Engineer: The binder, a nanobody, covers a largely helical patch near the C-terminus of a putative hydrolase from Sphingobium.

Target: MHPAFGQKLAGRDYVERPGAYAFILDAEGRLALIRPQAGRHFLPGGGIEAGETPTDCLLREIVEEMGWRGRVTAELGQATLFTQGIDGRCWTIRAHYFRADLIERLPMDGEHDCLWMAPSHAAPLLTRESDRWALGRFLLGRAD

Starting design: EVQLVESGGGLVQAGGSLRLSCVASGITIDDNFNAWYRQPPGNERDWVATILEDKTDYADSVKGRFTVSRDNAKNTLYLQMNSLEPEDTATYYCWDSAGNIWGQGTLVTVSS

In silico complex, binder last:
């Protein structure tokens, strides 16, 4: 039903990791990316914790990563990504994608560098194939 | 090995037309998120056009003049460029989201 990206490696165990991620634009139409380390760029978001809805997760992650209170404005869909972490563990990421706005800056710093750039320039920078696919749908949905 | 190979660039007079091709091998671009970018001499790479499934979008500077399309049977992405202007001079690159891969580029030079 949902599109899947990446390939499962034969003989490896994949752990389920549901997550929520957002496309956030500033007033100039620039897209937020999170850069936890050089050369790796992600959408704001992360893994869903026990008892959270995907929306709960996203709003918590926006606070943690960016230092803002956010608001979800649309659900854009879901995708599956088969991937391997840097520690060698294999994950099946069940990604929920949203549009969100930043509402209020909190008196705290976010955990990661946040970069703002034209959305079309963000596509080749996004590390995850599923995020690149989702960005394409976000861009083309806006063009309607 | 996965490759994208652009072709069709060249020298053209302002007002002219060119059709660029990007042939994929080792990967199927069928319905993928694909794009064309261009790098003018001495400048950063800029976005030109995007295609995903049957939907397209264009940079403001090329709307109405450029058309992106795809022939899935030939595993090929196209960029039709009409009414070319000197500011369209650049190396043109195709890009595929699935592999996050780029072609080596094809130079387009538009003379006044």
């Amino acid at each position: 039903m949902h599109p899947a990206f990446g390939q499962k490696l034969a003989g490896r165990d994949y752990v389920e990791r549901p997550g929520a991620y957002a496309f956030i634009l500033d007033a100039e139409g620039r897209l937020a990316l999170i850069r936890p380390q050089a050369g790796r760029h992600f959408l704001p978001g992360g893994g869903i914790e026990a008892g959270e809805t995907p929306t709960d997760c996203l709003l918590r992650e926006i606070v943690e990563e960016m230092g803002w209170r956010g608001r979800v404005t649309a659900e854009l869909g879901q995708a599956t990504l088969f991937t391997q972490g840097i520690d060698g563990r294999c994950w099946t990421i069940r990604a929920h994608y949203f549009r969100a706005d930043l509402i209020e800056r909190l008196p705290m710093d976010g955990e990661h560098d946040c970069l703002w750039m034209a959305p079309s320039h963000a596509a080749p920078l996004l590390t995850r194939e599923s995020d690149r696919w989702a960005l394409g749908r976000f861009l083309l949905g806006r063009a309607d | 090995e996965v490759q994208l190979v652009e072709s069709g660039g060249g020298l053209v007079q302002a007002g002219g037309s060119l059709r660029l091709s990007c042939v994929a091998s080792g990967i199927t671009i069928d319905d993928n998120f694909n794009a064309w970018y261009r790098q003018p001499p001495g400048n950063e790479r800029d976005w030109v056009a995007t295609i995903l499934e049957d939907k397209t979008d264009y940079a403001d500077s090329v709307k109405g003049r450029f058309t992106v399309s795809r022939d899935n049977a030939k595993n090929t992405l196209y960029l039709q460029m009409n009414s070319l202007e000197p500011e369209d001079t650049a190396t043109y690159y195709c890009w595929d989201s699935a592999g996050n891969i780029w072609g080596q580029g094809t130079l387009v030079t538009v003379s006044s």

With each chain numbered sequentially, without antibody numbering, what touches what?

Analyst: All structures and outcomes here are computed, not measured. The binder's Phe33, Trp95 and CDR3 loop gather around target Arg132. Framework residues Tyr37, Trp47 and Trp102 cover target Ser120 and Pro124, while CDR2 meets Arg137 and Leu140.

Engineer: Is the S97K variant worse at binding than the starting design?

Analyst: Yes, it is predicted to be far worse. Ser97 in CDR3 makes a backbone hydrogen bond to target Arg132, and with lysine no reliable complex emerges. A long, positive side chain beside that arginine may crowd or repel it.

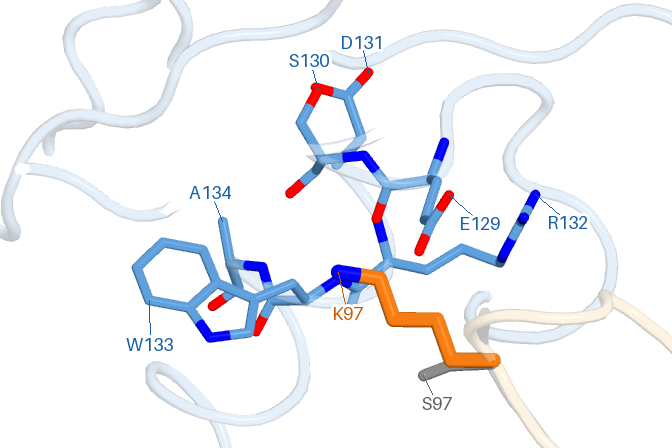
S97K overlaid on the earlier pose near target Glu129 and Arg132, with the old side chain gray, the new one orange and target residues blue. Throughout, dashed lines are the polar contacts of just the one model drawn; the text counts only contacts that most of the models share.

Engineer: Does W95Y+A98K+N100V make the binder stick better?

Analyst: No, predicted binding is far worse, with no dependable pose. In CDR3, Trp95 and Asn100 lie against target Pro124 and Arg132, and Ala98 bonds to Arg132 through its backbone. The smaller ring, added charge or lost amide could each be responsible.

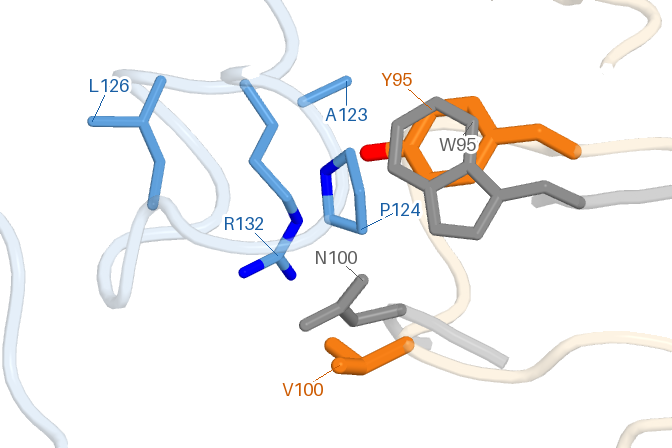
W95Y and N100V beside target Ala123, Pro124 and Arg132.

Engineer: Does K55R+D57K+A98V make it stickier?

Analyst: No, about equally sticky in the prediction, so the starting design stays. In CDR2, Arg55 keeps target Leu140 but loses the salt bridge to Asp144. Lys57 trades contact with Ala143 for a hydrogen bond to Leu139's backbone. Both sit near target arginines, which may offset any gain. Val98 preserves the backbone bond to Arg132.

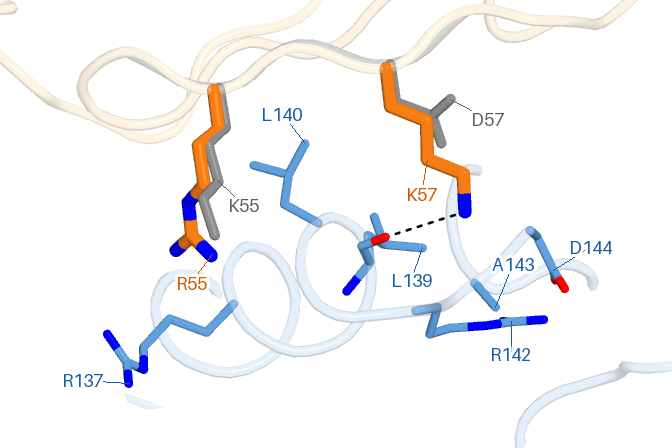
K55R and D57K near target Arg137, Leu139, Leu140 and Arg142.

Engineer: If F33G+E53D+D57E were the only difference, would binding remain the same?

Analyst: No, it is expected to fall sharply, and the binder finds no convincing placement. Glycine removes the CDR1 ring that rests on target Ala123, Arg132 and Gly136. That could leave a cavity, though Glu53's salt bridge to Arg137 and Asp57's contact with Ala143 are also at stake.

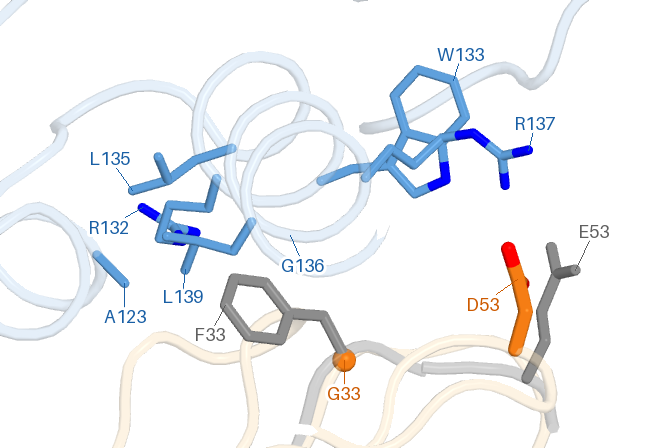
F33G and E53D overlaid on the earlier pose near target Arg132, Gly136 and Arg137.

Engineer: With N34M, would the complex be more or less stable?

Analyst: More stable, as modelled, making this the running best. Neither side chain at this CDR1 position touches the target consistently, so contacts don't explain the gain. Methionine might support the loop from within.

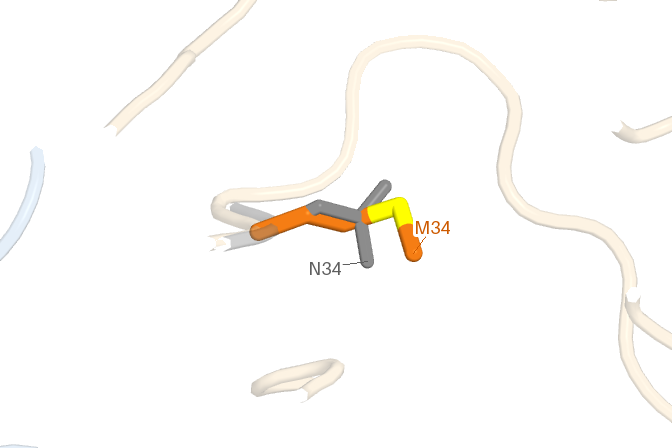
N34M, with no target residue close enough to draw.

Engineer: What's the likely effect of F33W?

Analyst: Likely a large loss in binding. Tryptophan keeps phenylalanine's contacts and adds target Leu135 and Leu139, but binder Leu52 loses Arg137 and Trp95 loses Arg132. The larger ring seems to gain its contacts at its neighbors' expense.

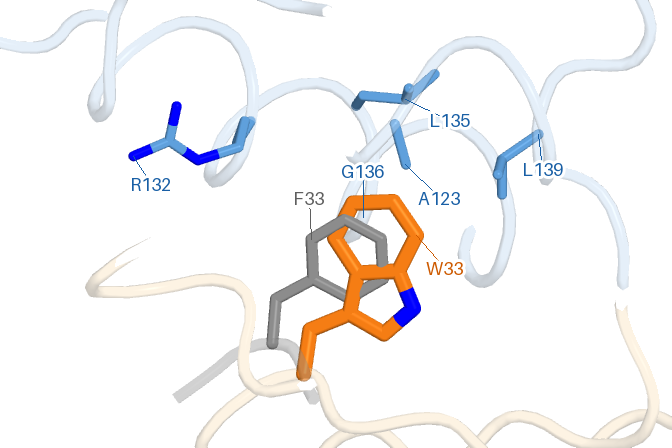
F33W among target Ala123, Arg132, Leu135, Gly136 and Leu139.

Engineer: Is D30K+D57L+A98V worse at binding than the running best?

Analyst: No, it is predicted to be better, and all three mutations carry forward. Position 30 in CDR1 has no lasting target contact either way. Leu57 grazes target Leu140, much as aspartate did, and Val98 gives up the Arg132 bond while brushing Glu129. Contacts offer little explanation, and no single mutation can be credited.

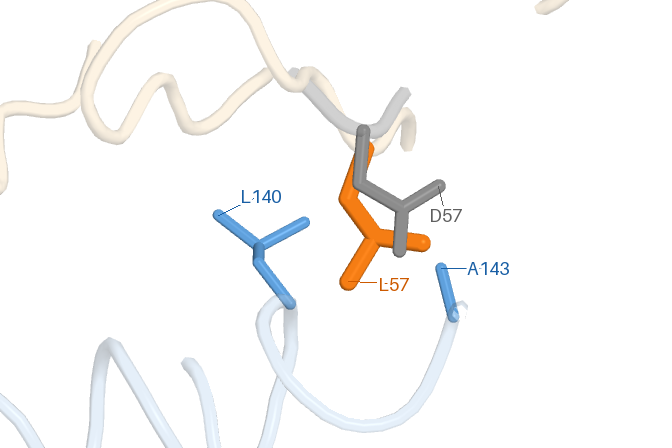
D57L near target Leu140 and Ala143.

Engineer: Does T50I+S97Y+G99S improve binding?

Analyst: No, computed binding is much worse. Ile50 in CDR2 reaches target Leu139 and Leu140, Tyr97 spreads over Arg132 and Gly136, and Ser99 remains marginal. Meanwhile binder Phe33 loses Ala123 and Arg132, and Tyr37 loses Pro124. The added bulk may shift the binder's seating.

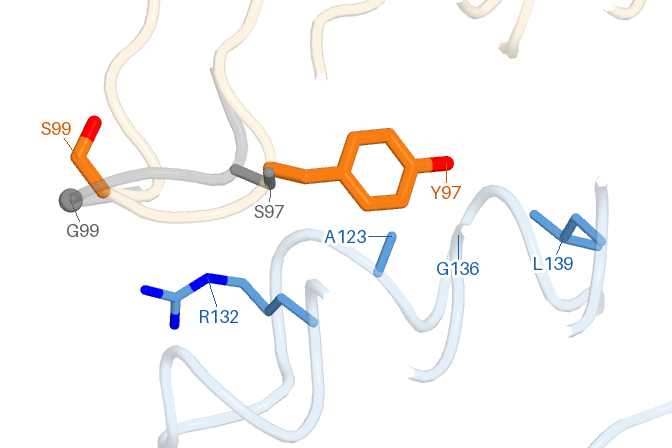
S97Y and G99S near target Arg132 and Gly136.

Engineer: Does F33Q+K55H+N100Q make the binder stickier?

Analyst: No, far less sticky by prediction. Gln33 replaces the ring's packing with a hydrogen bond to target Arg132's backbone, and His55 loses the Asp144 salt bridge. Gln100 adds hydrogen bonds to Leu126 and Arg132 but no longer lies against Pro124. The extra polar bonds apparently cannot make up for what is lost.

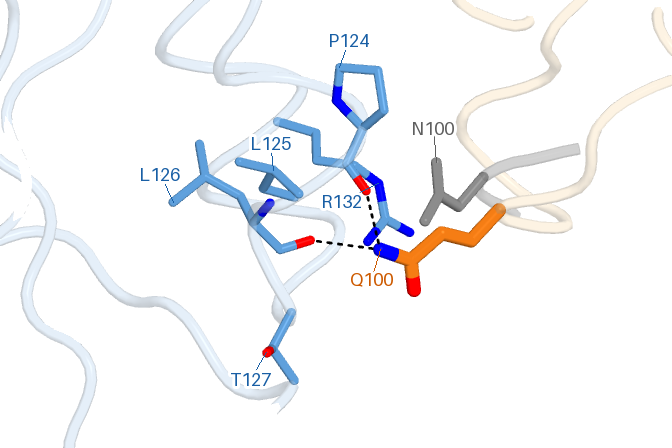
N100Q beside target Pro124, Leu126 and Arg132.

Engineer: Would binding remain the same with F33L+S97I+V98L?

Analyst: No, it is expected to drop steeply, with no trustworthy pose. Leucine lacks Phe33's flat face, and isoleucine puts a branched side chain where Ser97 approaches target Arg132. Either could spoil the fit, and Leu98's share is unknown.

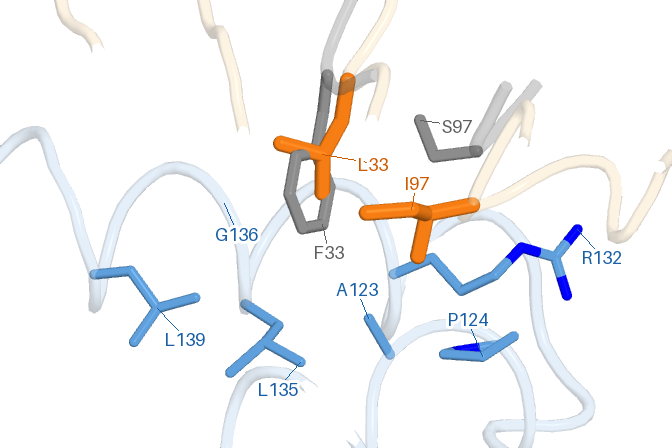
F33L and S97I overlaid on the earlier pose near target Ala123, Arg132 and Gly136.

Engineer: With K55R alone, is the complex more or less stable?

Analyst: About equally stable in the model, so Lys55 stays. Arginine still rests against target Leu140 but drops the Asp144 salt bridge, which suggests that this charge pair contributes little.

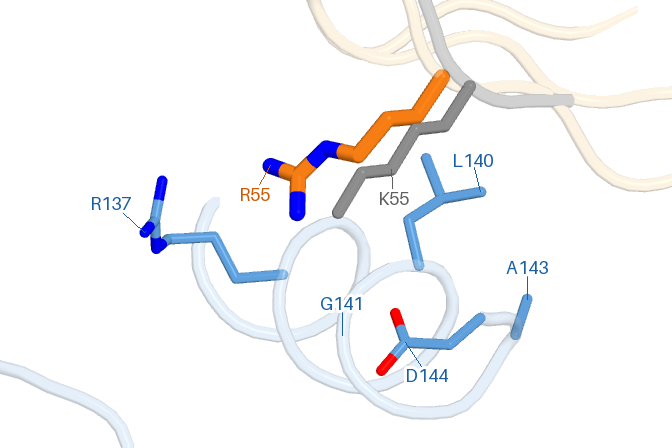
K55R near target Leu140 and Asp144.

Engineer: What's the likely effect of T50V?

Analyst: Likely a gain in binding, and it becomes the running best. Threonine only skims target Leu140, whereas valine settles against it. Swapping a hydroxyl for a methyl plausibly suits this nonpolar neighbor without adding bulk. The framework also adjusts: binder Tyr37 and Asp46 gain contacts with Ser120, and Trp47 with Pro119. In exchange, Phe33 leaves Ala123, Tyr37 leaves Pro124, and Glu53 loses its Arg137 salt bridge.

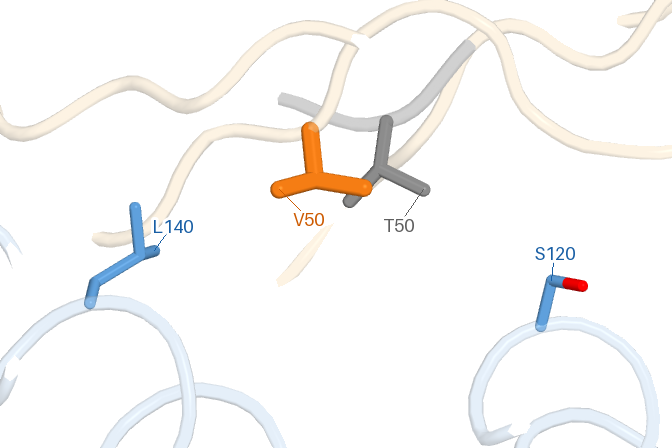
T50V with target Ser120 and Leu140.

Engineer: Is E53D worse at binding than the running best?

Analyst: No, the predictions are comparable, and Glu53 stays. It now has no persistent target contact, nor does aspartate, so shortening it has little to disrupt.

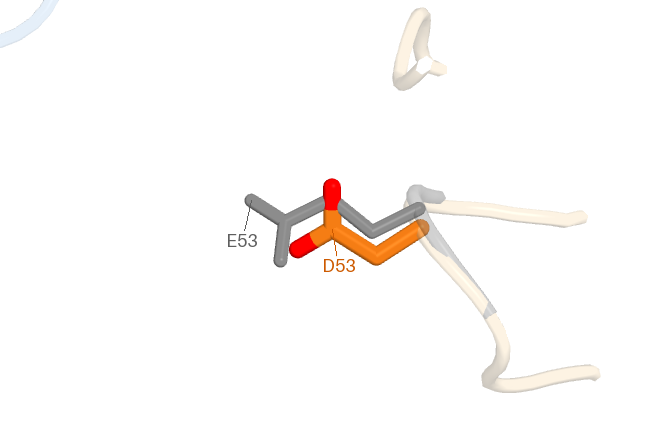
E53D, with no target residue close enough to draw.

Engineer: Does L52I+L57F+S97D make it stick better?

Analyst: No, modelled binding is far worse. Phe57 gains packing against target Leu139 and Ala143, but Ile52 loses Arg137, and the framework's recent contacts with Pro119 and Ser120 disappear. Asp97 loses the backbone bond to Arg132 and hardly reaches it. An opposite charge evidently doesn't guarantee a salt bridge.

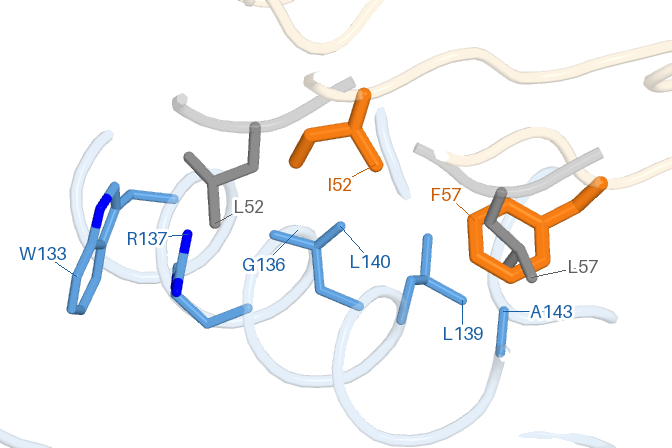
L52I and L57F near target Arg137, Leu139, Leu140 and Ala143.

Engineer: Does F33L+I51F+S97A make it stickier?

Analyst: No, it is predicted to be less sticky. Phe33 now covers target Leu135, Gly136 and Leu139, while leucine reaches only Gly136. Ala97 keeps the backbone bond to Arg132 with less packing, and position 51 stays peripheral. Binder Leu52 and Lys55 also lose contacts. The missing ring is a plausible cause, though it isn't isolated.

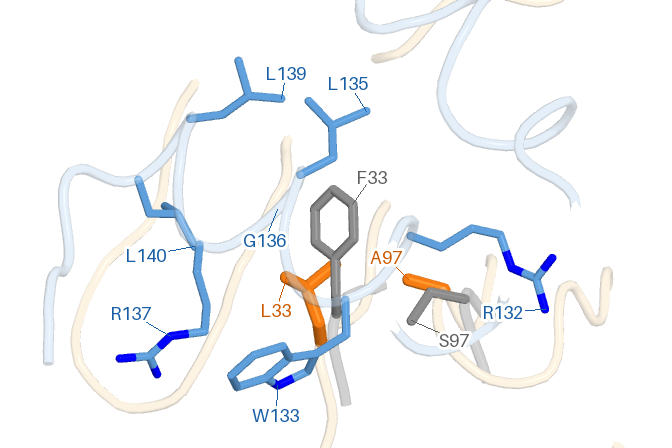
F33L and S97A near target Arg132, Leu135, Gly136 and Leu139.

Engineer: If F33S were the only difference, would binding remain the same?

Analyst: No, a large decrease is expected, and no credible complex forms. Small, polar serine presumably cannot cover target Leu135, Gly136 and Leu139. Here the loss belongs to position 33 alone.

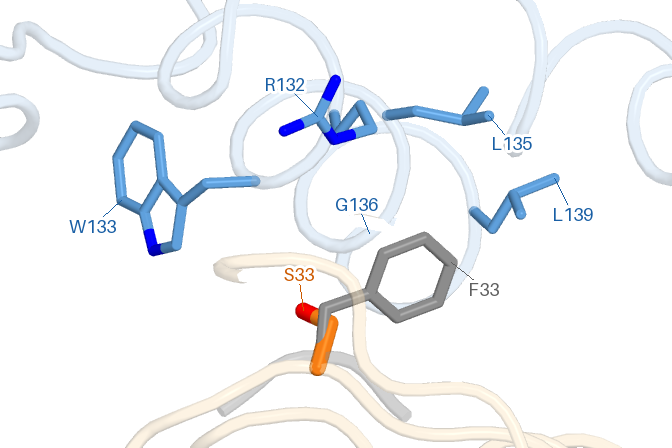
F33S overlaid on the earlier pose near target Leu135, Gly136 and Leu139.

Engineer: With L52P+S97A+G99R, is the complex more or less stable?

Analyst: About equally stable, as computed, so the running best stands. Pro52 keeps target Gly136 and Leu140 but loses Arg137, which binder Glu53 picks up in a salt bridge. Val50 loses Leu140, while Leu57 gains Leu139. Ala97 retains the Arg132 backbone bond, suggesting that serine's hydroxyl is dispensable here, and Arg99 stays at the fringe.

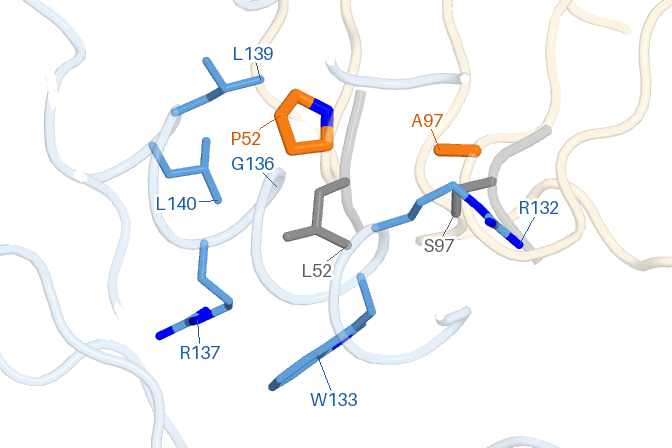
L52P and S97A near target Arg132, Gly136, Arg137 and Leu140.

Engineer: What's the likely effect of T56L?

Analyst: Likely no real change, so Thr56 stays. Both side chains at this CDR2 position only brush target Leu140, probably too lightly for the extra hydrophobicity to matter.

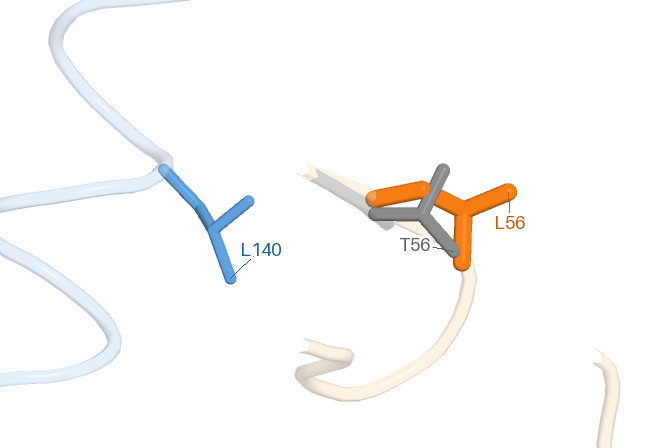
T56L near target Leu140.

Engineer: Which design is best overall?

Analyst: The one carrying D30K+N34M+T50V+D57L+A98V. It is predicted to bind far better than the start, with a confidently modelled interface.

Final design: EVQLVESGGGLVQAGGSLRLSCVASGITIKDNFMAWYRQPPGNERDWVAVILEDKTLYADSVKGRFTVSRDNAKNTLYLQMNSLEPEDTATYYCWDSVGNIWGQGTLVTVSS

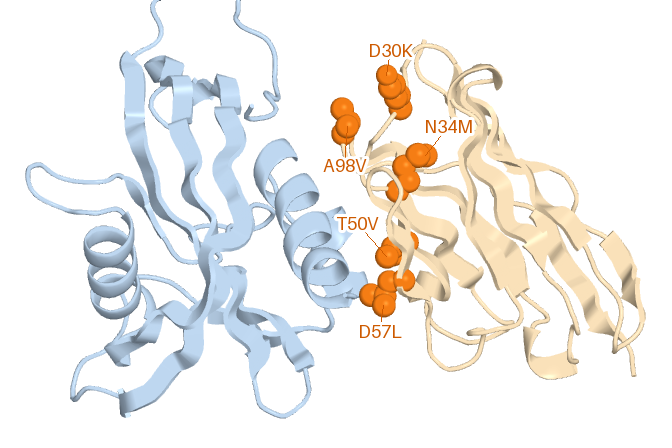
The final complex, with the target pale blue, the binder pale orange and side chains that differ from the start as orange spheres.

Engineer: So what does this target want from a binder?

Analyst: The predictions favor phenylalanine at binder position 33, over target Leu135, Gly136 and Leu139. Every design replacing it fares worse, whether with something larger, smaller or polar. They also favor a small residue at 97, serine or perhaps alanine, whose backbone can bond to target Arg132. Trp95 and Asn100 hold Pro124 and Arg132, and framework Tyr37, Asp46 and Trp47 hold Ser120, although none is tested alone.

Target Leu140 appears to suit compact, nonpolar Val50, with Leu52 and Lys55 alongside. Met34 helps without steady contact, and Lys30, Leu57 and Val98 help as a set. The predictions argue against bulk or charge at 97, against relying on peripheral salt bridges, and against adding contacts at the cost of the fit around Arg132.